# A nanobody against a pyridoxamine 5'-phosphate oxidase domain protein

The site on this target, a pyridoxamine 5'-phosphate oxidase N-terminal domain-containing protein, posed a problem of mixed chemistry. Aromatic and aliphatic side chains lay close to charged ones, so a binder had to cover nonpolar surface while compensating the polar groups that it cut off from water.

Target sequence: MASIPTEFQDLFEKQTFAHVATLLPNGAPHVTPVWIDYDADAERLLVNTERDRRKEKNVRNDPRVAVSMTDPDNPYRMLSVTGEVDDLTTDGAREHIDDLAHRYMGEDEYPNPIETERVIISISPERVSHFEA

Starting nanobody (VHH): DVQLVESGGGLVQPGGSLRLSCAASGFTSSIDAMGWFRQAPGKEREFIGAIVDEYAYTWYAYSEKGRFTISRDNSKNTLYLQMNSLRPEDTAVYYCAAYNDGEIYSYEYDYWGQGTLVTVSS

Co-folded model of the target and the binder:
Amino acid sequence: MASIPTEFQDLFEKQTFAHVATLLPNGAPHVTPVWIDYDADAERLLVNTERDRRKEKNVRNDPRVAVSMTDPDNPYRMLSVTGEVDDLTTDGAREHIDDLAHRYMGEDEYPNPIETERVIISISPERVSHFEA
Amino acid sequence: DVQLVESGGGLVQPGGSLRLSCAASGFTSSIDAMGWFRQAPGKEREFIGAIVDEYAYTWYAYSEKGRFTISRDNSKNTLYLQMNSLRPEDTAVYYCAAYNDGEIYSYEYDYWGQGTLVTVSS
């Protein structure tokens, strides 16, 4: 298990968009933009999504993922993570997406309709790459 | 049946503003992305911008120096294109498109509206 370097953890305190790659049932890659978070105590990347979205179904079938992000204030500063999903939970997922809506949008609550339920995808890093030009 | 219906097109003077709407209906799951395209006479269709609603992620294929803004009303499945400071070069048929990645990748899930004409002329 790898750790996110302390000097790159600021990416999780601002409006950084990440792209999460997951595997389709046929093995093909699937990539979407996401809001990203980091639990420093658990050393886990967190992605909040809705149950039954493609990324959520994909990781239930195959937990291998990759995540890439660039600093919104410096496009030549980046963090890339390869790892595996080791937890999927709805516990605290509504509060978590509300917290993210505050960080990314300035809203007190996540404004969009939720058709099923929110899920927190926890990603254990195996390889961390970073650079700053 | 899945439908995308654009509205709000018409004749506007240079420097004017216009807001286009795209109403989506008939989808059985949440729409993952919606976008705007345009096609001027004799030219290829060009991408304007799109939104991934789940994360309010918006991107634009070209810089209009902030003239165009995409937004969405999720309670009504409606996508908007606000166009300001319009120029004659913005004259085109404007199309709404939707993508639903809840299915395995297939072109049969790319949906397009019929278009709405915007004419910028004095």

All structures here were modeled, and every verdict on binding was predicted from those models rather than measured. Residues were numbered sequentially along each chain, with no antibody numbering scheme. Each variant was built from, and compared with, the best design up to that point, called the incumbent.

## CDR2 and the neighboring edge of CDR1

With the CDR2 swap D53I, predicted affinity increased, and the variant became the incumbent. The aspartate had hydrogen-bonded to target N112 through both backbone and side chain, whereas isoleucine kept only the backbone bond. In the binder's framework, R72 gained a hydrogen bond to target N112, and N74 settled against target P111. The carboxylate was apparently dispensable, perhaps because the framework could engage this target loop in its place.

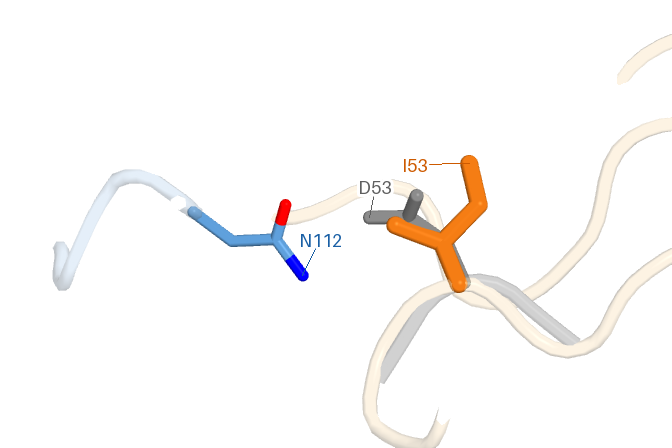
D53I beside target N112, with the old side chain in gray, the new one in orange and the target in blue. In every panel, a dashed line is a polar contact in that particular model; some don't hold up in repeat predictions, and the text doesn't count them.

A56L, also in CDR2, left computed binding about the same and was not kept. Alanine had only grazed target F17 and M105. Leucine reached far enough to rest against M105, and binder D101 gained contact with target R54. Although leucine suits a methionine neighbor, the added packing brought no clear benefit.

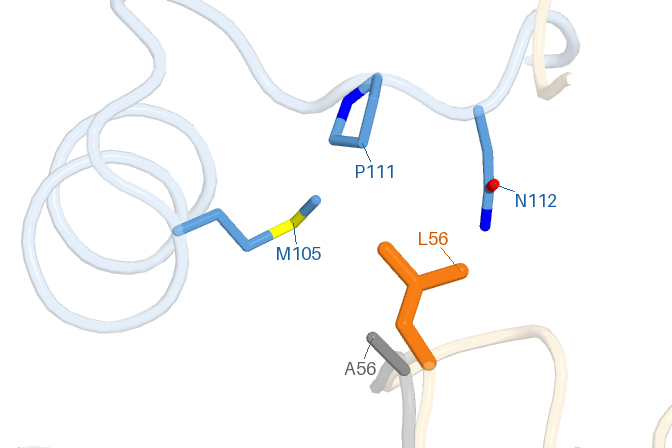
A56L with target M105, P111 and N112.

In CDR1, S29G made no appreciable difference in silico, so the incumbent stood. Serine and glycine alike made only glancing contact with target E115, which suggested that the serine hydroxyl contributed little in this design.

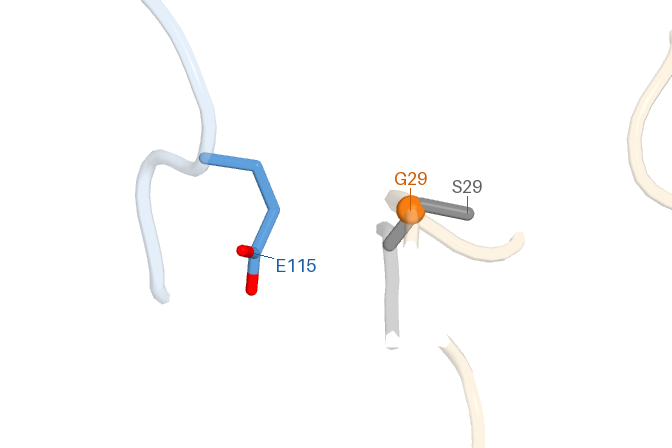
S29G with target E115.

The CDR2 swap E54N was predicted to impair binding severely and was discarded. The glutamate had formed salt bridges with target R53, K55 and R118 and lain against T49 and R53. It had also hydrogen-bonded to target T49 and the E50 backbone, while its own backbone bonded to target Y110. The variant could not be placed on the target with confidence. Asparagine is shorter and neutral, so it probably could neither span this polar network nor balance its positive charge.

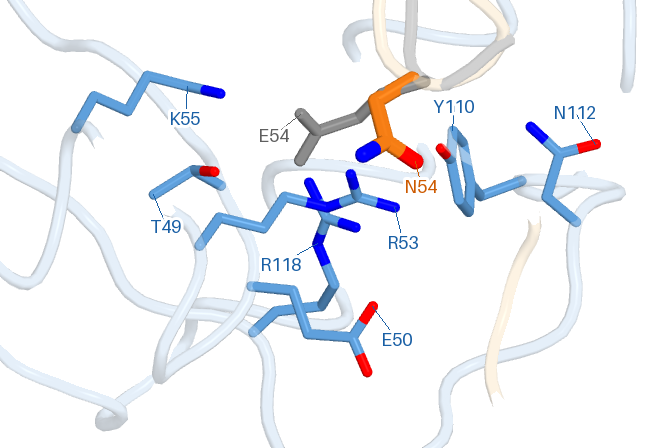
E54N laid onto the earlier design's pose, with target T49, E50, R53, K55, Y110, N112 and R118.

## CDR3 and the loops beside it

Y99K, in CDR3, gave a better predicted binder and was carried forward. Neither tyrosine nor lysine held a steady contact with the target, so direct contacts did not explain the gain. Further along the loop, binder D101 now lay against target R54 and hydrogen-bonded to its backbone, and the backbone of binder G102 bonded to target H30. The swap may have acted indirectly, by changing how CDR3 sat.

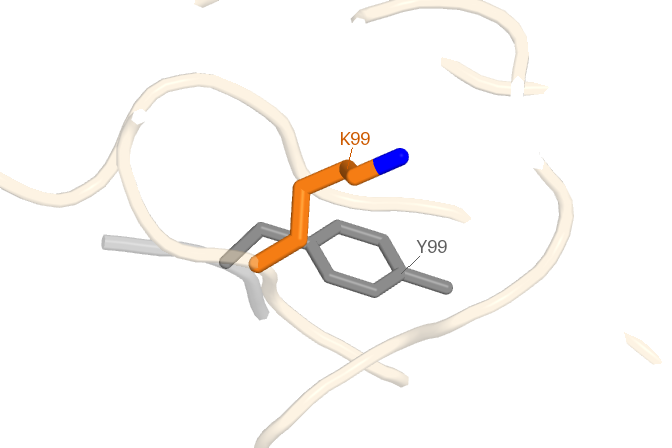
Y99K, with no target residue near enough to be drawn.

When CDR2 received Y55M, computed binding went down sharply, and the tyrosine was retained. Binder Y55 had nestled among target P33, V34, W35 and K55, with a hydrogen bond from its backbone to W35 and another to the backbone of target N48. No reliable pose emerged for methionine. Its flexible chain offers neither a flat ring nor a hydroxyl, and hydrophobicity alone seemed insufficient here.

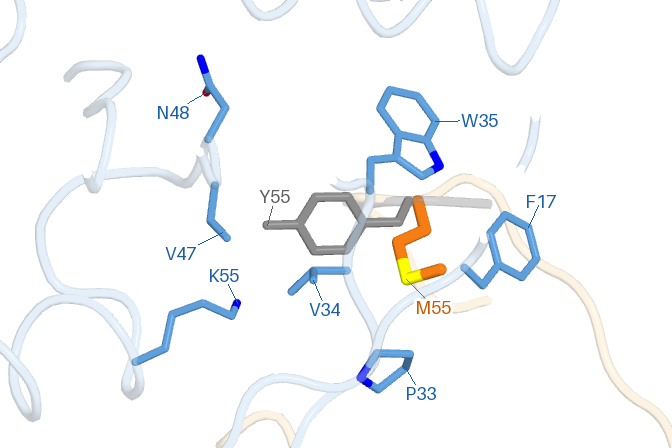
Y55M with target F17, P33, V34, W35, V47, N48 and K55.

A variant combining T28N and S29W in CDR1 with G102E in CDR3 outperformed the incumbent in silico and replaced it. In the outgoing design, binder T28 had brushed target E115, while S29 had lain against target E50 and E115 and made a backbone hydrogen bond to target R53. Neither N28 nor W29 kept a steady contact. Binder E102 gave up the glycine's backbone bond to target H30, but it rested on target T32 and formed a salt bridge with target K55.

Around these swaps, binder Y55 gained a hydrogen bond to target K55, binder D101 left target R54 and bonded to H30, and binder Y105 lost its bond to target H19. A new carboxylate beside a lysine was a plausible source of the gain, but no variant tested G102E alone.

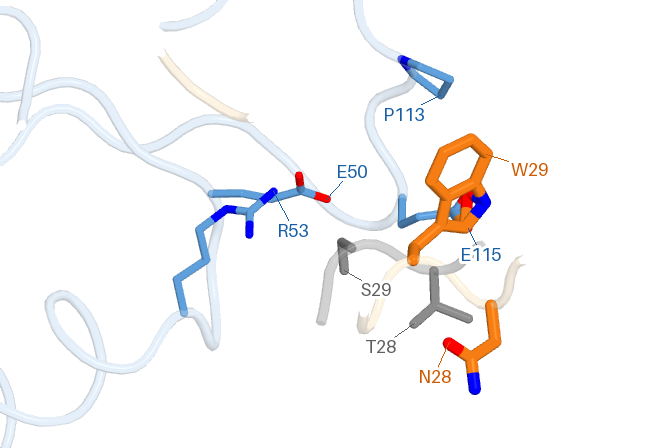
S29W and T28N with target E50, R53, P113 and E115.

Predicted affinity decreased with the CDR3 swap I104Y, which was dropped. Isoleucine had sat against target P33, whereas tyrosine lay against target L24, H30 and R54 in a shifted pose. Binder W29 picked up contacts with target D52 and R53, and binder D101 bonded to the target R54 backbone instead of H30. The salt bridge from binder D32 to target R53 disappeared, as did the hydrogen bond from binder Y55 to target K55. The larger ring seemed to find new partners at the expense of the existing arrangement.

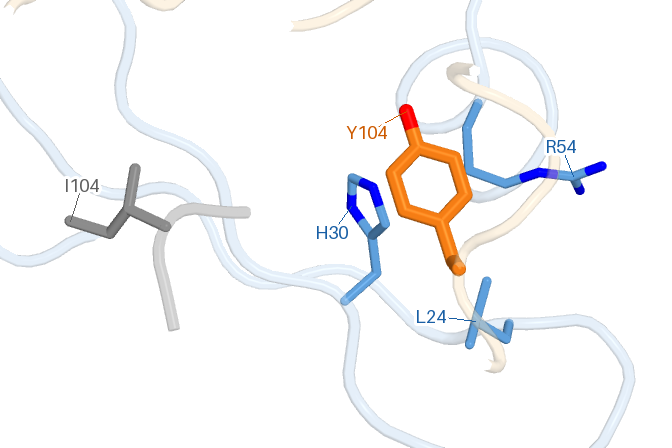
I104Y with target L24, H30 and R54, the old binder laid onto the new pose.

D101H, in the same loop, made a far poorer predicted binder and was set aside. Aspartate had both leaned on target H30 and hydrogen-bonded to it, while histidine merely skimmed target D52 and R53. Binder E102 lost target T32 and K55 and paired with K57 instead, binder Y55 lost its hydrogen bond to target K55, and binder I104 gained contacts with target L24 and R54. The small acidic residue had probably helped hold CDR3 in register, so replacing it disturbed its neighbors too.

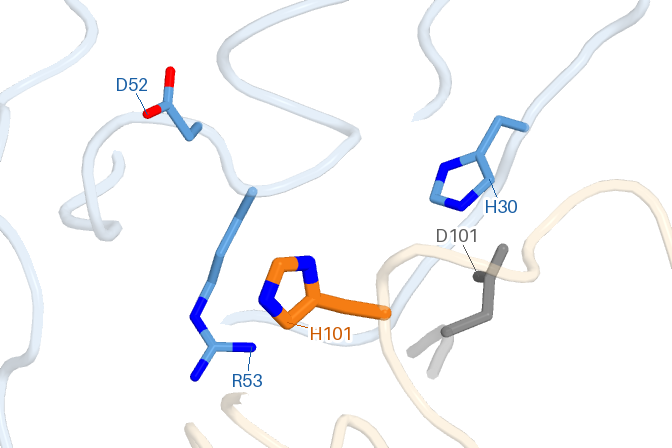
D101H with target H30, D52 and R53.

## Across the three binding loops

Y55K in CDR2, together with E102Y and E103Y in CDR3, underperformed badly in silico, leaving the incumbent in place. The model gave no trustworthy placement. The swaps put a positive charge where the binder's tyrosine had touched target K55, and removed the E102 carboxylate that had paired with that same lysine. Binder E103 had only lightly touched target H30, V31 and T32. Charge repulsion and lost packing were both plausible, but the effects of the swaps could not be separated.

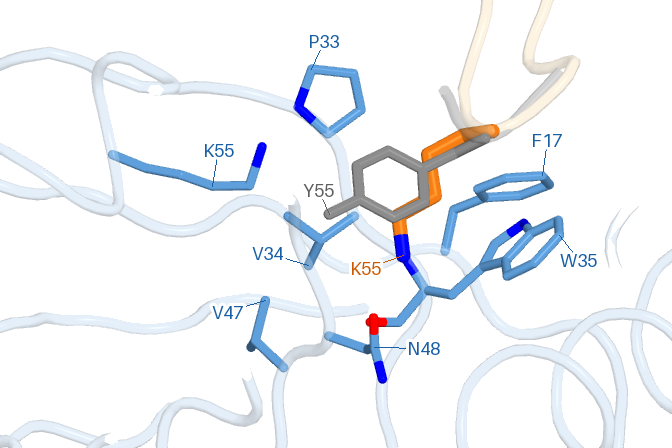
Binder Y55K laid onto the earlier design's pose, with target F17, P33, V34, W35, V47, N48 and K55.

Restoring the CDR1 serine with W29S left predicted affinity essentially unchanged, and the incumbent kept W29. Neither residue touched the target consistently. The tryptophan therefore seemed unnecessary for the earlier gain, which left T28N, G102E or both as the likelier source.

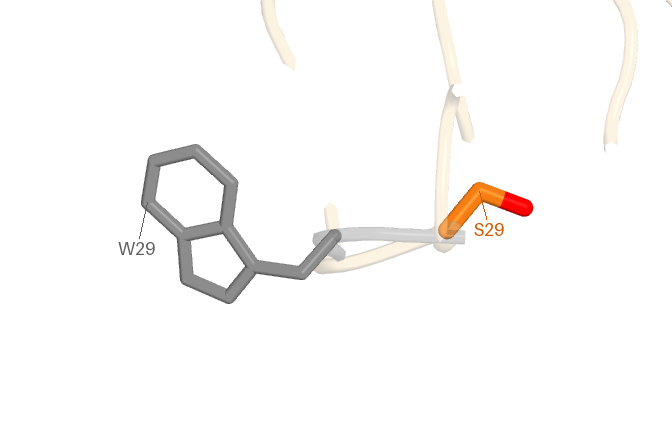
W29S, the old binder laid onto the new pose, with no target residue near enough to be drawn.

With E54K in CDR2, computed binding went down steeply, and the swap was rejected. No dependable pose was found. Lysine would have brought a positive charge toward target R53, K55 and R118, the glutamate's salt-bridge partners. Taken with E54N, this suggested that the position needed a negative charge, since neither a neutral amide nor a long basic chain could stand in.

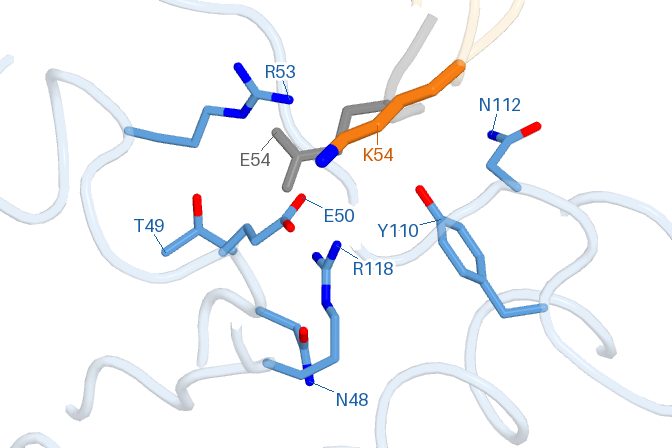
E54K with target N48, T49, E50, R53, Y110, N112 and R118.

Y55V, at the next CDR2 position, was predicted to impair binding and was not adopted. Valine kept the backbone hydrogen bond to target W35 and the packing against P33, V34 and W35, and it added target F17. Binder E102 also gained a salt bridge with target R53. However, the tyrosine's bond to the target N48 backbone and its contacts with target K55 were gone, which probably accounted for the decline. The contacts did not reveal why valine cost less than methionine had in an earlier incumbent.

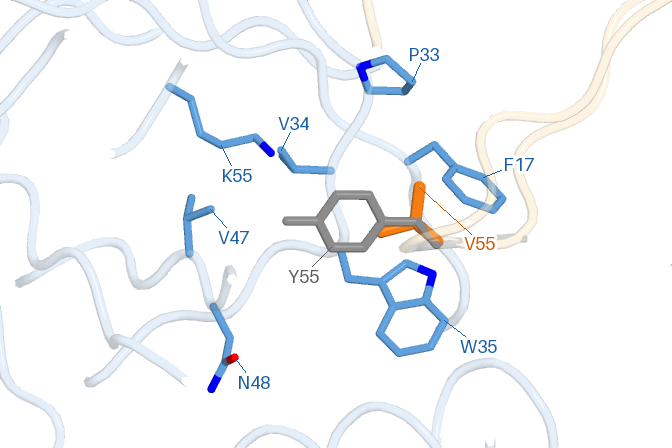
Y55V with target F17, P33, V34, W35, V47, N48 and K55.

Combining Y57W in CDR2 with D101Q and E102Q in CDR3 greatly decreased predicted affinity, so none was kept. The variant's position on the target was uncertain. Binder Y57 had fitted against target F17, H19 and P33, where tryptophan may have been too bulky. The glutamines removed the negative charges that had faced target H30 and K55. Any of these changes could have contributed.

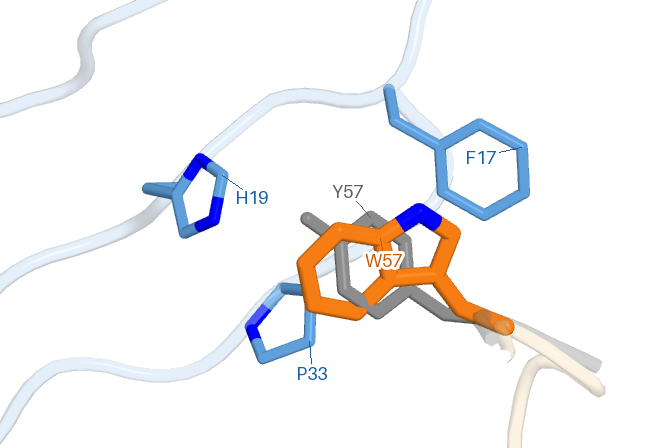
Y57W with target F17, H19 and P33.

A variant carrying Y55L in CDR2 with D101G and I104T in CDR3 was a much poorer predicted binder, and the incumbent stayed. It yielded no convincing complex. Leucine lacked the tyrosine's ring and hydroxyl, glycine removed the side chain that had engaged target H30, and threonine offered target P33 a smaller, more polar partner. Other swaps at each position had already lowered computed binding on their own, but this loss could not be assigned to any one of them.

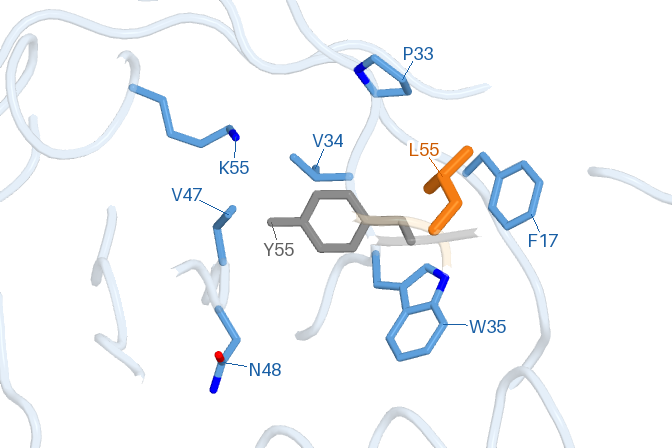
Y55L with target F17, P33, V34, W35, V47, N48 and K55.

## The whole interface

The best design overall carried T28N, S29W, D53I, Y99K and G102E. It was a far better predicted binder than the starting nanobody, and its interface was modeled with confidence.

Final sequence: DVQLVESGGGLVQPGGSLRLSCAASGFNWSIDAMGWFRQAPGKEREFIGAIVIEYAYTWYAYSEKGRFTISRDNSKNTLYLQMNSLRPEDTAVYYCAAKNDEEIYSYEYDYWGQGTLVTVSS

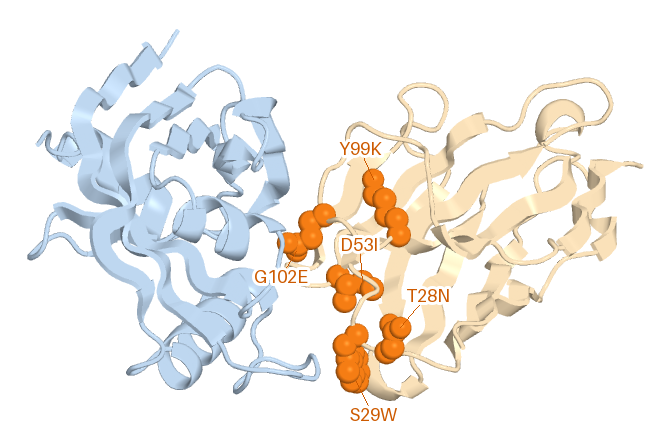
The final complex, with the target in pale blue, the binder in pale orange and the side chains that differ from the start as orange spheres.

The predictions favored an interface anchored by CDR2. At binder position 54 they favored glutamate, reaching into the basic cluster of target R53, K55 and R118. At position 55 they favored tyrosine, which covered target P33, V34 and W35 while hydrogen-bonding to N48 and K55. Binder V52 and Y57 added packing around target P33, and binder D32 paired with target R53, although none of these was varied alone. At position 53, isoleucine was preferred to aspartate.

In CDR3, the predictions favored aspartate at 101 facing target H30 and isoleucine at 104 against target P33. Glutamate at 102, paired with target K55, belonged to a favored combination, and lysine at 99 appeared to help indirectly. The swaps tried alone at binder positions 29 and 56 mattered little.

Overall, the models favored acidic side chains facing the target's basic residues, beside close nonpolar packing around target P33. They argued against neutralizing or reversing the charge at binder position 54, trading the tyrosine at 55 for a plain hydrophobic residue, putting histidine at 101, or enlarging 104 to tyrosine.